# Minibinder design against a pectin degradation protein

The target was the pectin degradation protein of Halalkalibacterium halodurans, possibly a single domain of it.

Target sequence: MDFELWEYPEPGIKRKLYKPGEKLMIMKVVFEEGAEGASHSHPHEQLTYCLKGDMEFTIKGKVKRIQEGEVLTIPPHAVHGAKALAPSIILDVFTPLREDLLSDTSSV

Starting binder, 92 residues: GIERVAREVERAIREFEREIERYRRFFRREGDEELREEFEQSYEALMEIIRLIREGLREARSEERAERLLRQIRNNARYSLRMMRRMAERAQ

This is the structural model for those sequences.
């Protein structure tokens, strides 16, 4: 598994996984303006920190906007999606480890 | 066109639903209460995702939008089935 390489999971979106700790994992995600991260869910608790830009998240049907310096929490199993209202960069932090992303056959 | 992709989306959904139900039966049979509750939370989330994709498909007016929905369901299926397998390993 190579870390800190860019992956391109969806149009207008690229992401970079950092080598994980024992219980915590972080990735950087870069969005072009208007790019949409498809709705999905996972059992992992997630914190999302907006490094730059303007993001609109939908979490269990409720819309929440975050801008530079703001953080949101996505509870375990919450269906969530995202849309970049401007060119944006976020950090996603997970616990436990997203092992689905750490395998050679990694998915979104 | 849009009709061909829509059929692919629905096919992918039905395949995913069959696998979800197979794991649901497995966890009801083999899981302890904590694992069953965890799976049922995942089940509820997956059904919501499928509902959103079907809703989006009914509203799709371009092949591009339908192709996006196809990627969405395929990615969700791949990830979720992997996670359900890991959960199943915990029951054994």
């Amino acid at each position: 598994m190579d870390f800190e390489l860019w992956e391109y999971p969806e149009p207008g979106i690229k992401r970079k996984l950092y080598k994980p700790g024992e219980k915590l994992m972080i990735m950087k995600v870069v969005f072009e303006e208007g790019a949409e991260g498809a709705s999905h869910s996972h059992p992992h608790e997630q914190l999302t920190y907006c490094l730059k830009g303007d993001m609109e998240f939908t979490i269990k049907g409720k819309v929440k906007r975050i801008q530079e310096g703001e953080v949101l929490t996505i509870p375990p199993h919450a269906v969530h999606g995202a849309k970049a209202l401007a060119p944006s960069i976020i950090l996603d932090v997970f616990t436990p480890l997203r092992e689905d992303l750490l395998s050679d056959t990694s998915s979104v | 066109g849009i009709e061909r992709v829509a059929r692919e989306v629905e096919r992918a959904i039905r395949e995913f639903e069959r696998e979800i139900e197979r794991y649901r039966r497995f966890f009801r049979r083999e899981g302890d209460e904590e694992l069953r509750e965890e799976f049922e939370q995942s089940y509820e989330a997956l059904m919501e995702i499928i509902r959103l994709i079907r809703e989006g498909l009914r509203e799709a007016r371009s092949e591009e939008r339908a192709e996006r929905l196809l990627r969405q369901i395929r990615n969700n299926a791949r990830y979720s089935l992997r996670m359900m397998r890991r959960m199943a390993e915990r029951a054994q």

The site consisted mostly of target loops, including Pro11, Ala38 to His44, His77 and Val79, along with strand residue Glu36 and a helical stretch from Glu99 to Leu101. The binder faced it with helices 2 and 3. Nothing was tested at the bench; all structures and binding outcomes were computed predictions. Every mutation was made in the binder, and each candidate was built on and compared with the best design so far.

## 1. Position 41

Incorporating valine in place of Gln41 was predicted to reduce affinity. The glutamine, on helix 2, had rested against target His77. The variant could not be placed reliably, but a short, β-branched side chain may have reached that ring poorly.

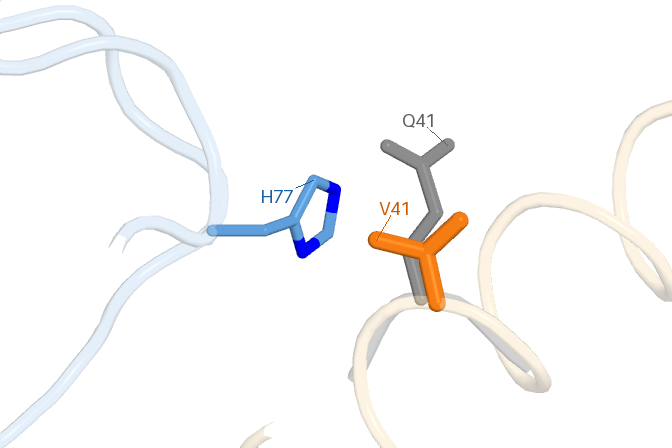
Valine in place of Gln41 near target His77, overlaid on the earlier pose, with the old side chain gray, the new one orange and target residues blue. The close-ups each come from a single predicted structure, whose polar contacts are dashed; a bond that most other predictions lack is treated as absent in the text.

## 2. Positions 41, 49, 68 and 78

With serine in place of Gln41, threonine of Ile49, histidine of Arg68 and valine of Arg78, predicted binding suffered. Binder Ile49 had packed against target His40 and Val79, a patch that smaller, more polar threonine might cover less well. No dependable pose emerged, and no single mutation could be blamed.

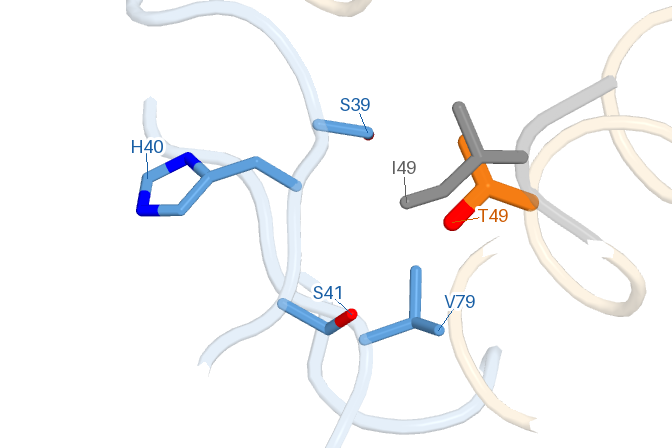
Threonine in place of Ile49, with target Ser39, His40, Ser41 and Val79.

## 3. Positions 71 and 76

Lysine in place of Arg71 with histidine in place of Asn76 was unfavorable for modelled binding. On helix 3, Arg71 had lain against target Pro11, while Asn76 hydrogen-bonded to the backbone of target Ser39. The new contacts were uncertain, though a bulkier ring may have fitted that bond poorly.

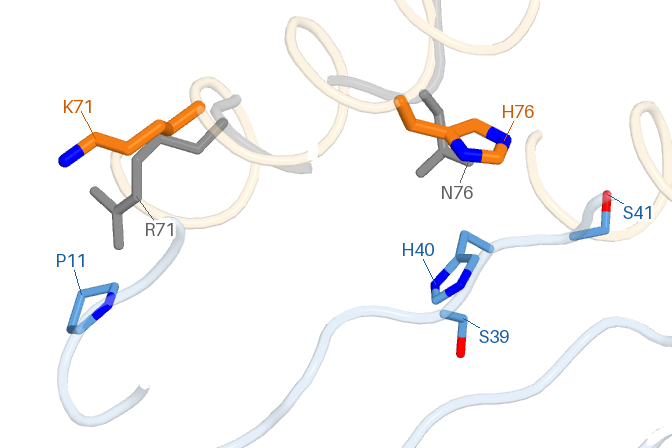
Histidine in place of Asn76 and lysine of Arg71, overlaid on the earlier pose near target Pro11, Ser39 and His40.

## 4. Positions 52 and 71

Introducing phenylalanine in place of Leu52 and glutamate in place of Arg71 lowered predicted affinity. The leucine had only grazed target Ser39 and Val79. Crowding there, or losing the arginine's contact with target Pro11, was plausible, but the complex was too uncertain to tell.

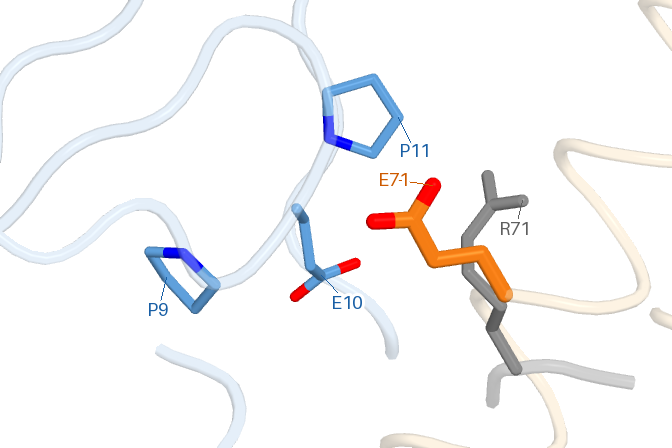
Glutamate in place of Arg71, with target Pro9, Glu10 and Pro11.

## 5. Positions 45, 76, 78 and 83

With valine in place of Ala45, histidine of Asn76, glutamine of Arg78 and asparagine of Met83, computed binding weakened. Binder Ala45 and Arg78 had made marginal contact, whereas Asn76 and Met83 sat against target His40 and Pro43, respectively. Without a trustworthy pose, the cause stayed open.

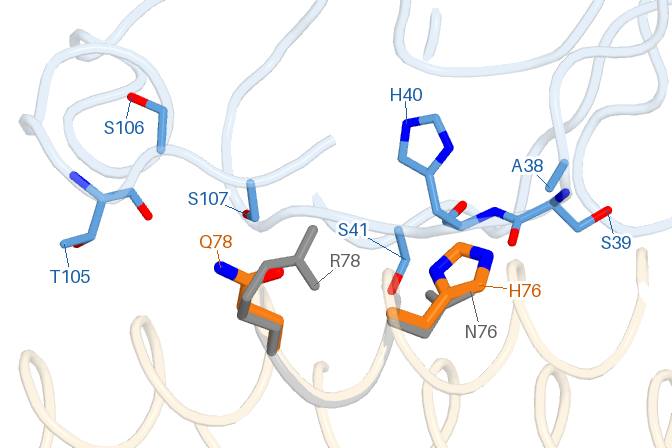
Histidine in place of Asn76 and glutamine of Arg78, overlaid on the earlier pose near target Ser39, His40 and Ser106.

## 6. Positions 49, 52, 76 and 78

Methionine in place of Ile49, valine of Leu52, phenylalanine of Asn76 and tyrosine of Arg78 together had an unfavorable predicted effect. The binder's placement was unresolved. Phenylalanine's side chain could not replace the hydrogen bond to target Ser39, one possible cause among several.

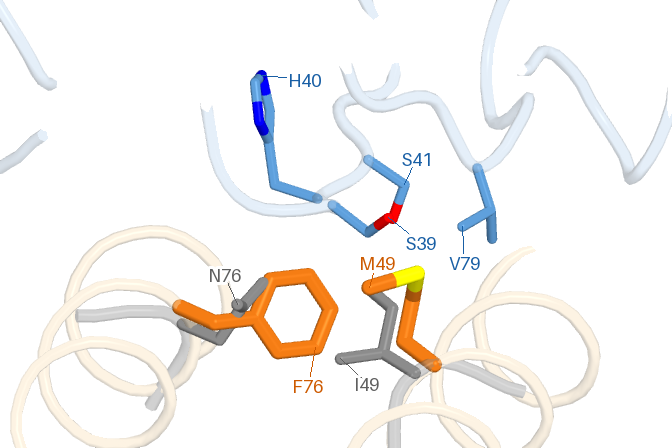
Methionine in place of Ile49 and phenylalanine of Asn76, overlaid on the earlier pose near target Ser39, His40 and Val79.

## 7. Position 79

Incorporating glutamine in place of Tyr79 left predicted affinity about the same. The tyrosine, on helix 3, had packed against target His42 and Asp100. Glutamine instead hydrogen-bonded to target His40 and the Ser41 backbone, apparently an even trade. It was not kept.

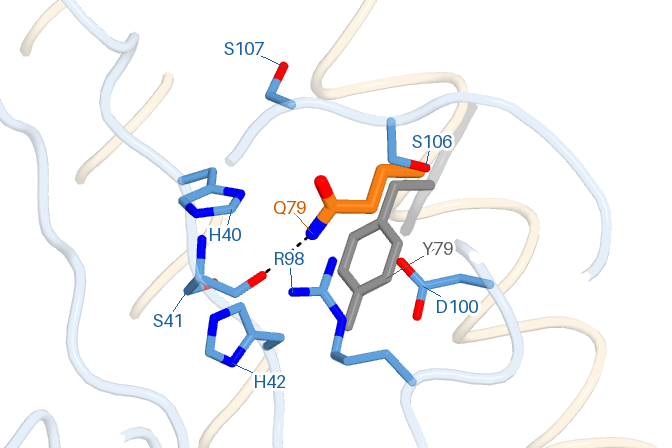
Glutamine in place of Tyr79, with target His40, Ser41, His42 and Asp100.

## 8. Position 48

With lysine in place of Glu48, modelled binding suffered. The glutamate, on helix 2, had leaned on target Val79. That uncharged contact did not explain why reversing the charge hurt, and the variant gave no reliable structure. The starting binder remained the best design so far.

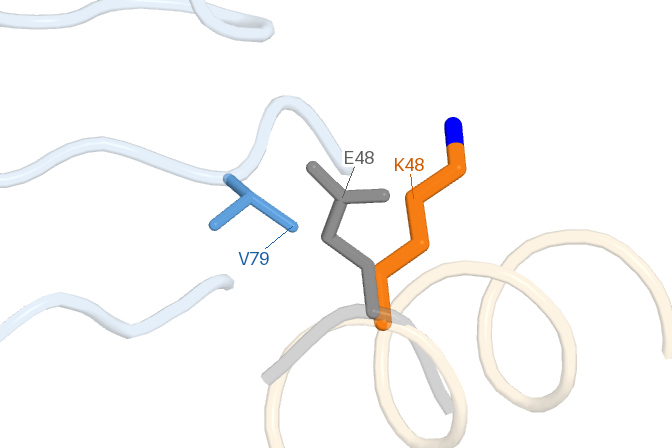
Lysine in place of Glu48, with target Val79.

## 9. Position 83

Asparagine in place of Met83 was strongly favorable for predicted binding and was carried forward. Like methionine, it packed against target Pro43, but it added packing and a hydrogen bond with target Asp100. Its amide probably suited this acidic neighbor better than a nonpolar chain. Elsewhere on helix 3, Arg82 gained a salt bridge to target Asp104, and Tyr79 lost its packing on target His42. Candidate 5 had included the same mutation, so its companions there presumably masked the benefit.

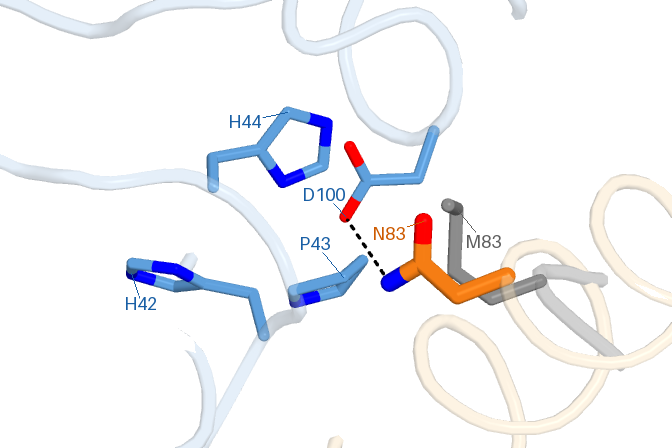
Asparagine in place of Met83, with target His42, Pro43, His44 and Asp100.

## 10. Positions 37 and 72

Introducing arginine in place of Glu37 and alanine in place of Gln72 boosted predicted affinity, and both were kept. Binder position 37 made no lasting contact before or after, and alanine merely brushed target Ala38, where glutamine had packed. Binder Tyr79 gained a hydrogen bond to target Arg15. The benefit may have been indirect and could not be assigned to either mutation.

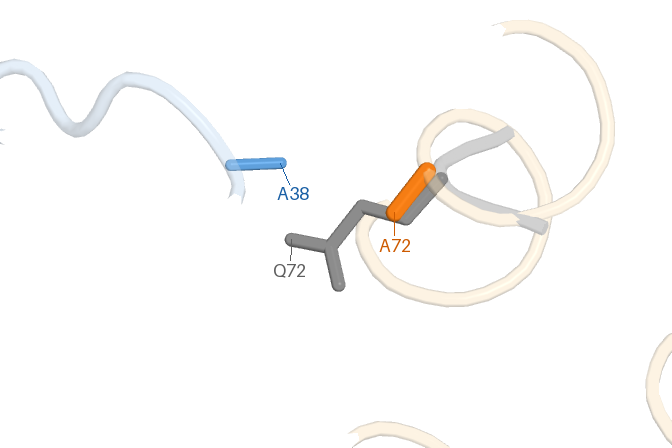
Alanine in place of Gln72, with target Ala38.

## 11. Positions 38, 42, 68 and 71

With isoleucine in place of each of Glu38, Ser42 and Arg68, and glutamate in place of Arg71, predicted binding suffered severely. The first two positions had been peripheral, but the arginines had engaged target Glu36 and Pro11. No convincing pose was found; losing positive charge beside this acidic region may have contributed.

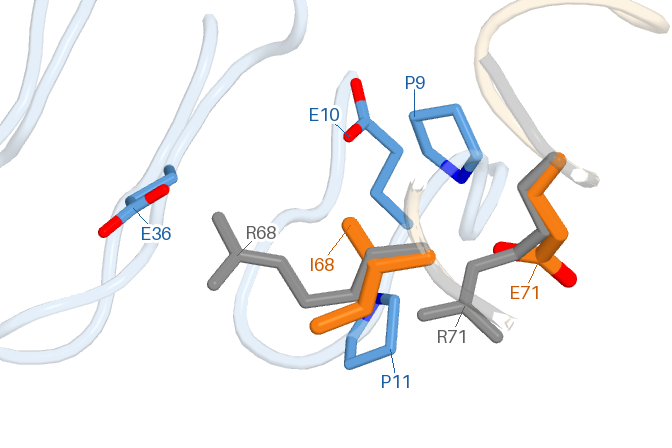
Glutamate in place of Arg71 and isoleucine of Arg68, overlaid on the earlier pose near target Glu10, Pro11 and Glu36.

## 12. Position 41

Leucine in place of Gln41 was roughly neutral for modelled binding and was not adopted. It met target His77 as glutamine had. Alongside the valine result on the starting binder, this suggested that reach and shape mattered more than polarity.

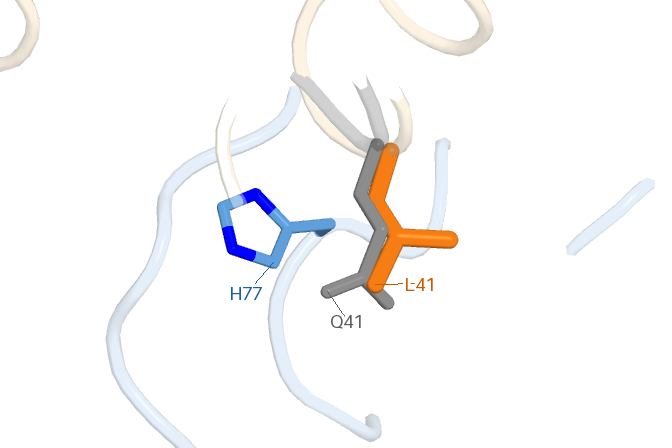
Leucine in place of Gln41, with target His77.

## 13. Positions 41 and 86

Incorporating leucine in place of both Gln41 and Arg86 hardly altered expected affinity, so neither was kept. Contact with target His77 persisted, while binder Leu86 only skimmed target Glu99 and Asp100. The arginine's packing against that glutamate therefore seemed dispensable.

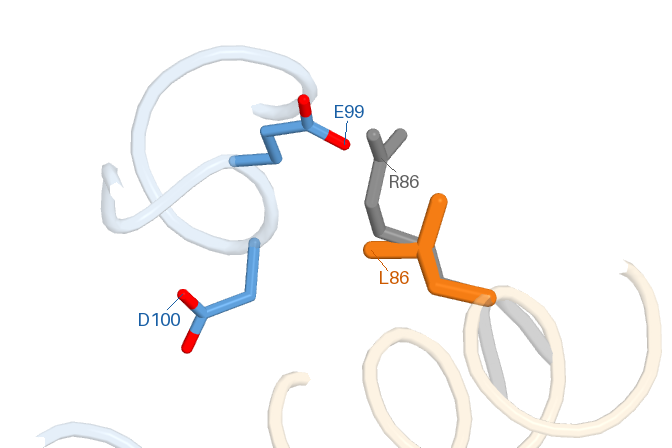
Leucine in place of Arg86, with target Glu99 and Asp100.

## 14. Positions 65 and 68

With glycine in place of Arg65 and methionine in place of Arg68, computed binding fell sharply. Both helix 3 arginines had formed salt bridges with target Glu36. Glycine made no stable contact, and methionine scarcely reached the glutamate. Leaving that charge unpaired was a likely cost, and glycine may also have loosened the helix.

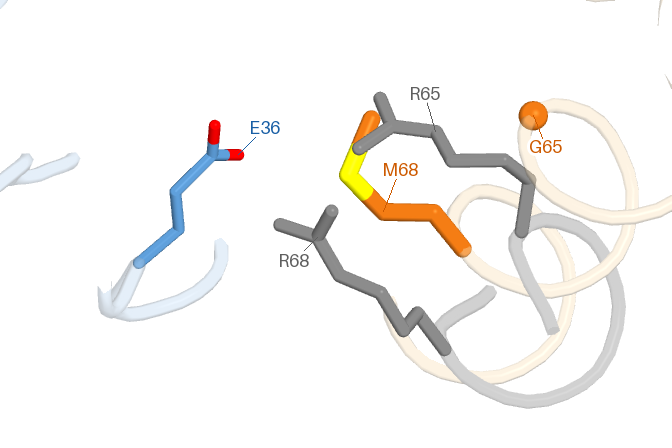
Methionine in place of Arg68 and glycine of Arg65, with target Glu36.

## 15. Positions 49, 52, 68 and 86

Glutamate in place of Ile49, isoleucine of Leu52, phenylalanine of Arg68 and asparagine of Arg86 were together highly unfavorable for predicted binding. The binder shifted, and none of these positions held a consistent contact. Binder Tyr79 and Arg82 also lost their bonds to target Arg15 and Asp104. The cost of burying a charge against target Val79 could have driven the move, though that mutation was not tested alone.

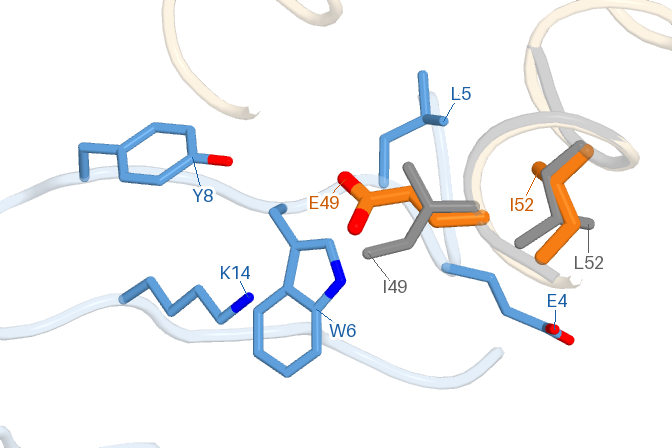
Glutamate in place of Ile49 and isoleucine of Leu52, with the old binder overlaid on the new pose near target Leu5, Trp6, Tyr8 and Lys14.

## 16. Positions 68, 78, 82 and 84

Introducing lysine in place of Arg68 and Arg78, and leucine in place of Arg82 and Met84, raised predicted affinity, and all were kept. Binder Lys68 retained only faint contact with target Glu36, and binder Lys78 came lightly against target Asp104 and Ser106. Binder Leu82 still packed against target Asp100 but gave up the hydrogen bond to its backbone and the salt bridge to target Asp104. Position 84 stayed off the interface. These contacts did not explain the gain.

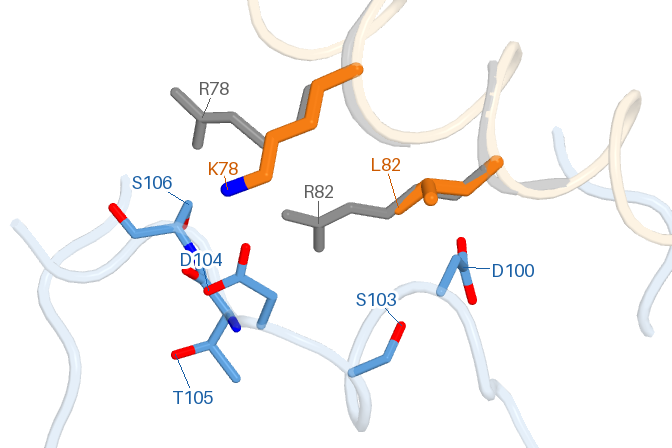
Leucine in place of Arg82 and lysine of Arg78, with target Asp100, Asp104 and Ser106.

## The resulting design

Candidate 16, which also carried the mutations of candidates 9 and 10, was best overall. It was predicted to bind far better than the starting binder, with a confidently modelled interface.

Final sequence: GIERVAREVERAIREFEREIERYRRFFRREGDEELRREFEQSYEALMEIIRLIREGLREARSEERAEKLLRAIRNNAKYSLLNLRRMAERAQ

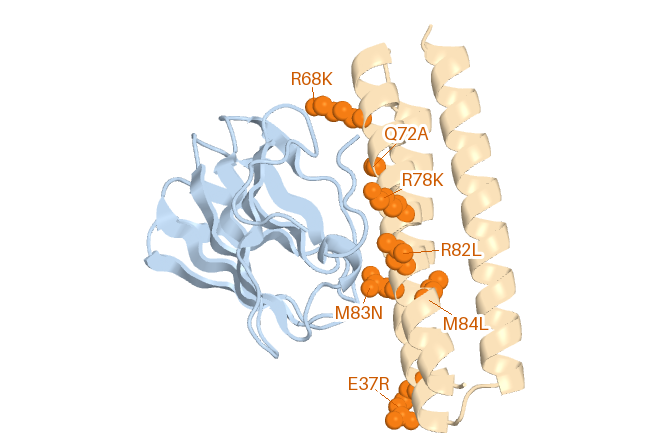
The whole final complex, with the target pale blue, the binder pale orange and side chains that differ from the start as orange spheres.

## What this target wanted from a binder

On helix 3, the predictions most clearly favored asparagine at position 83, a small hydrogen-bonding side chain beside target Pro43 and Asp100. Combined mutations also suggested keeping Asn76 for the target's Ser39 backbone, Arg71 for target Pro11 and positive charge for target Glu36, supplied in the end by binder Arg65. Position 79 accepted tyrosine or glutamine, and positions 82 and 86 tolerated leucine.

On helix 2, the predictions favored glutamine or leucine at 41 against target His77, with glutamate at 48 and, less certainly, hydrophobic isoleucine at 49 over target Val79.

They argued directly against valine at binder position 41 and lysine at 48. On the weaker evidence of combinations, they also disfavored polar or charged residues at 49, glutamate at 71, rings at 76, and removing the positive charge from both 65 and 68.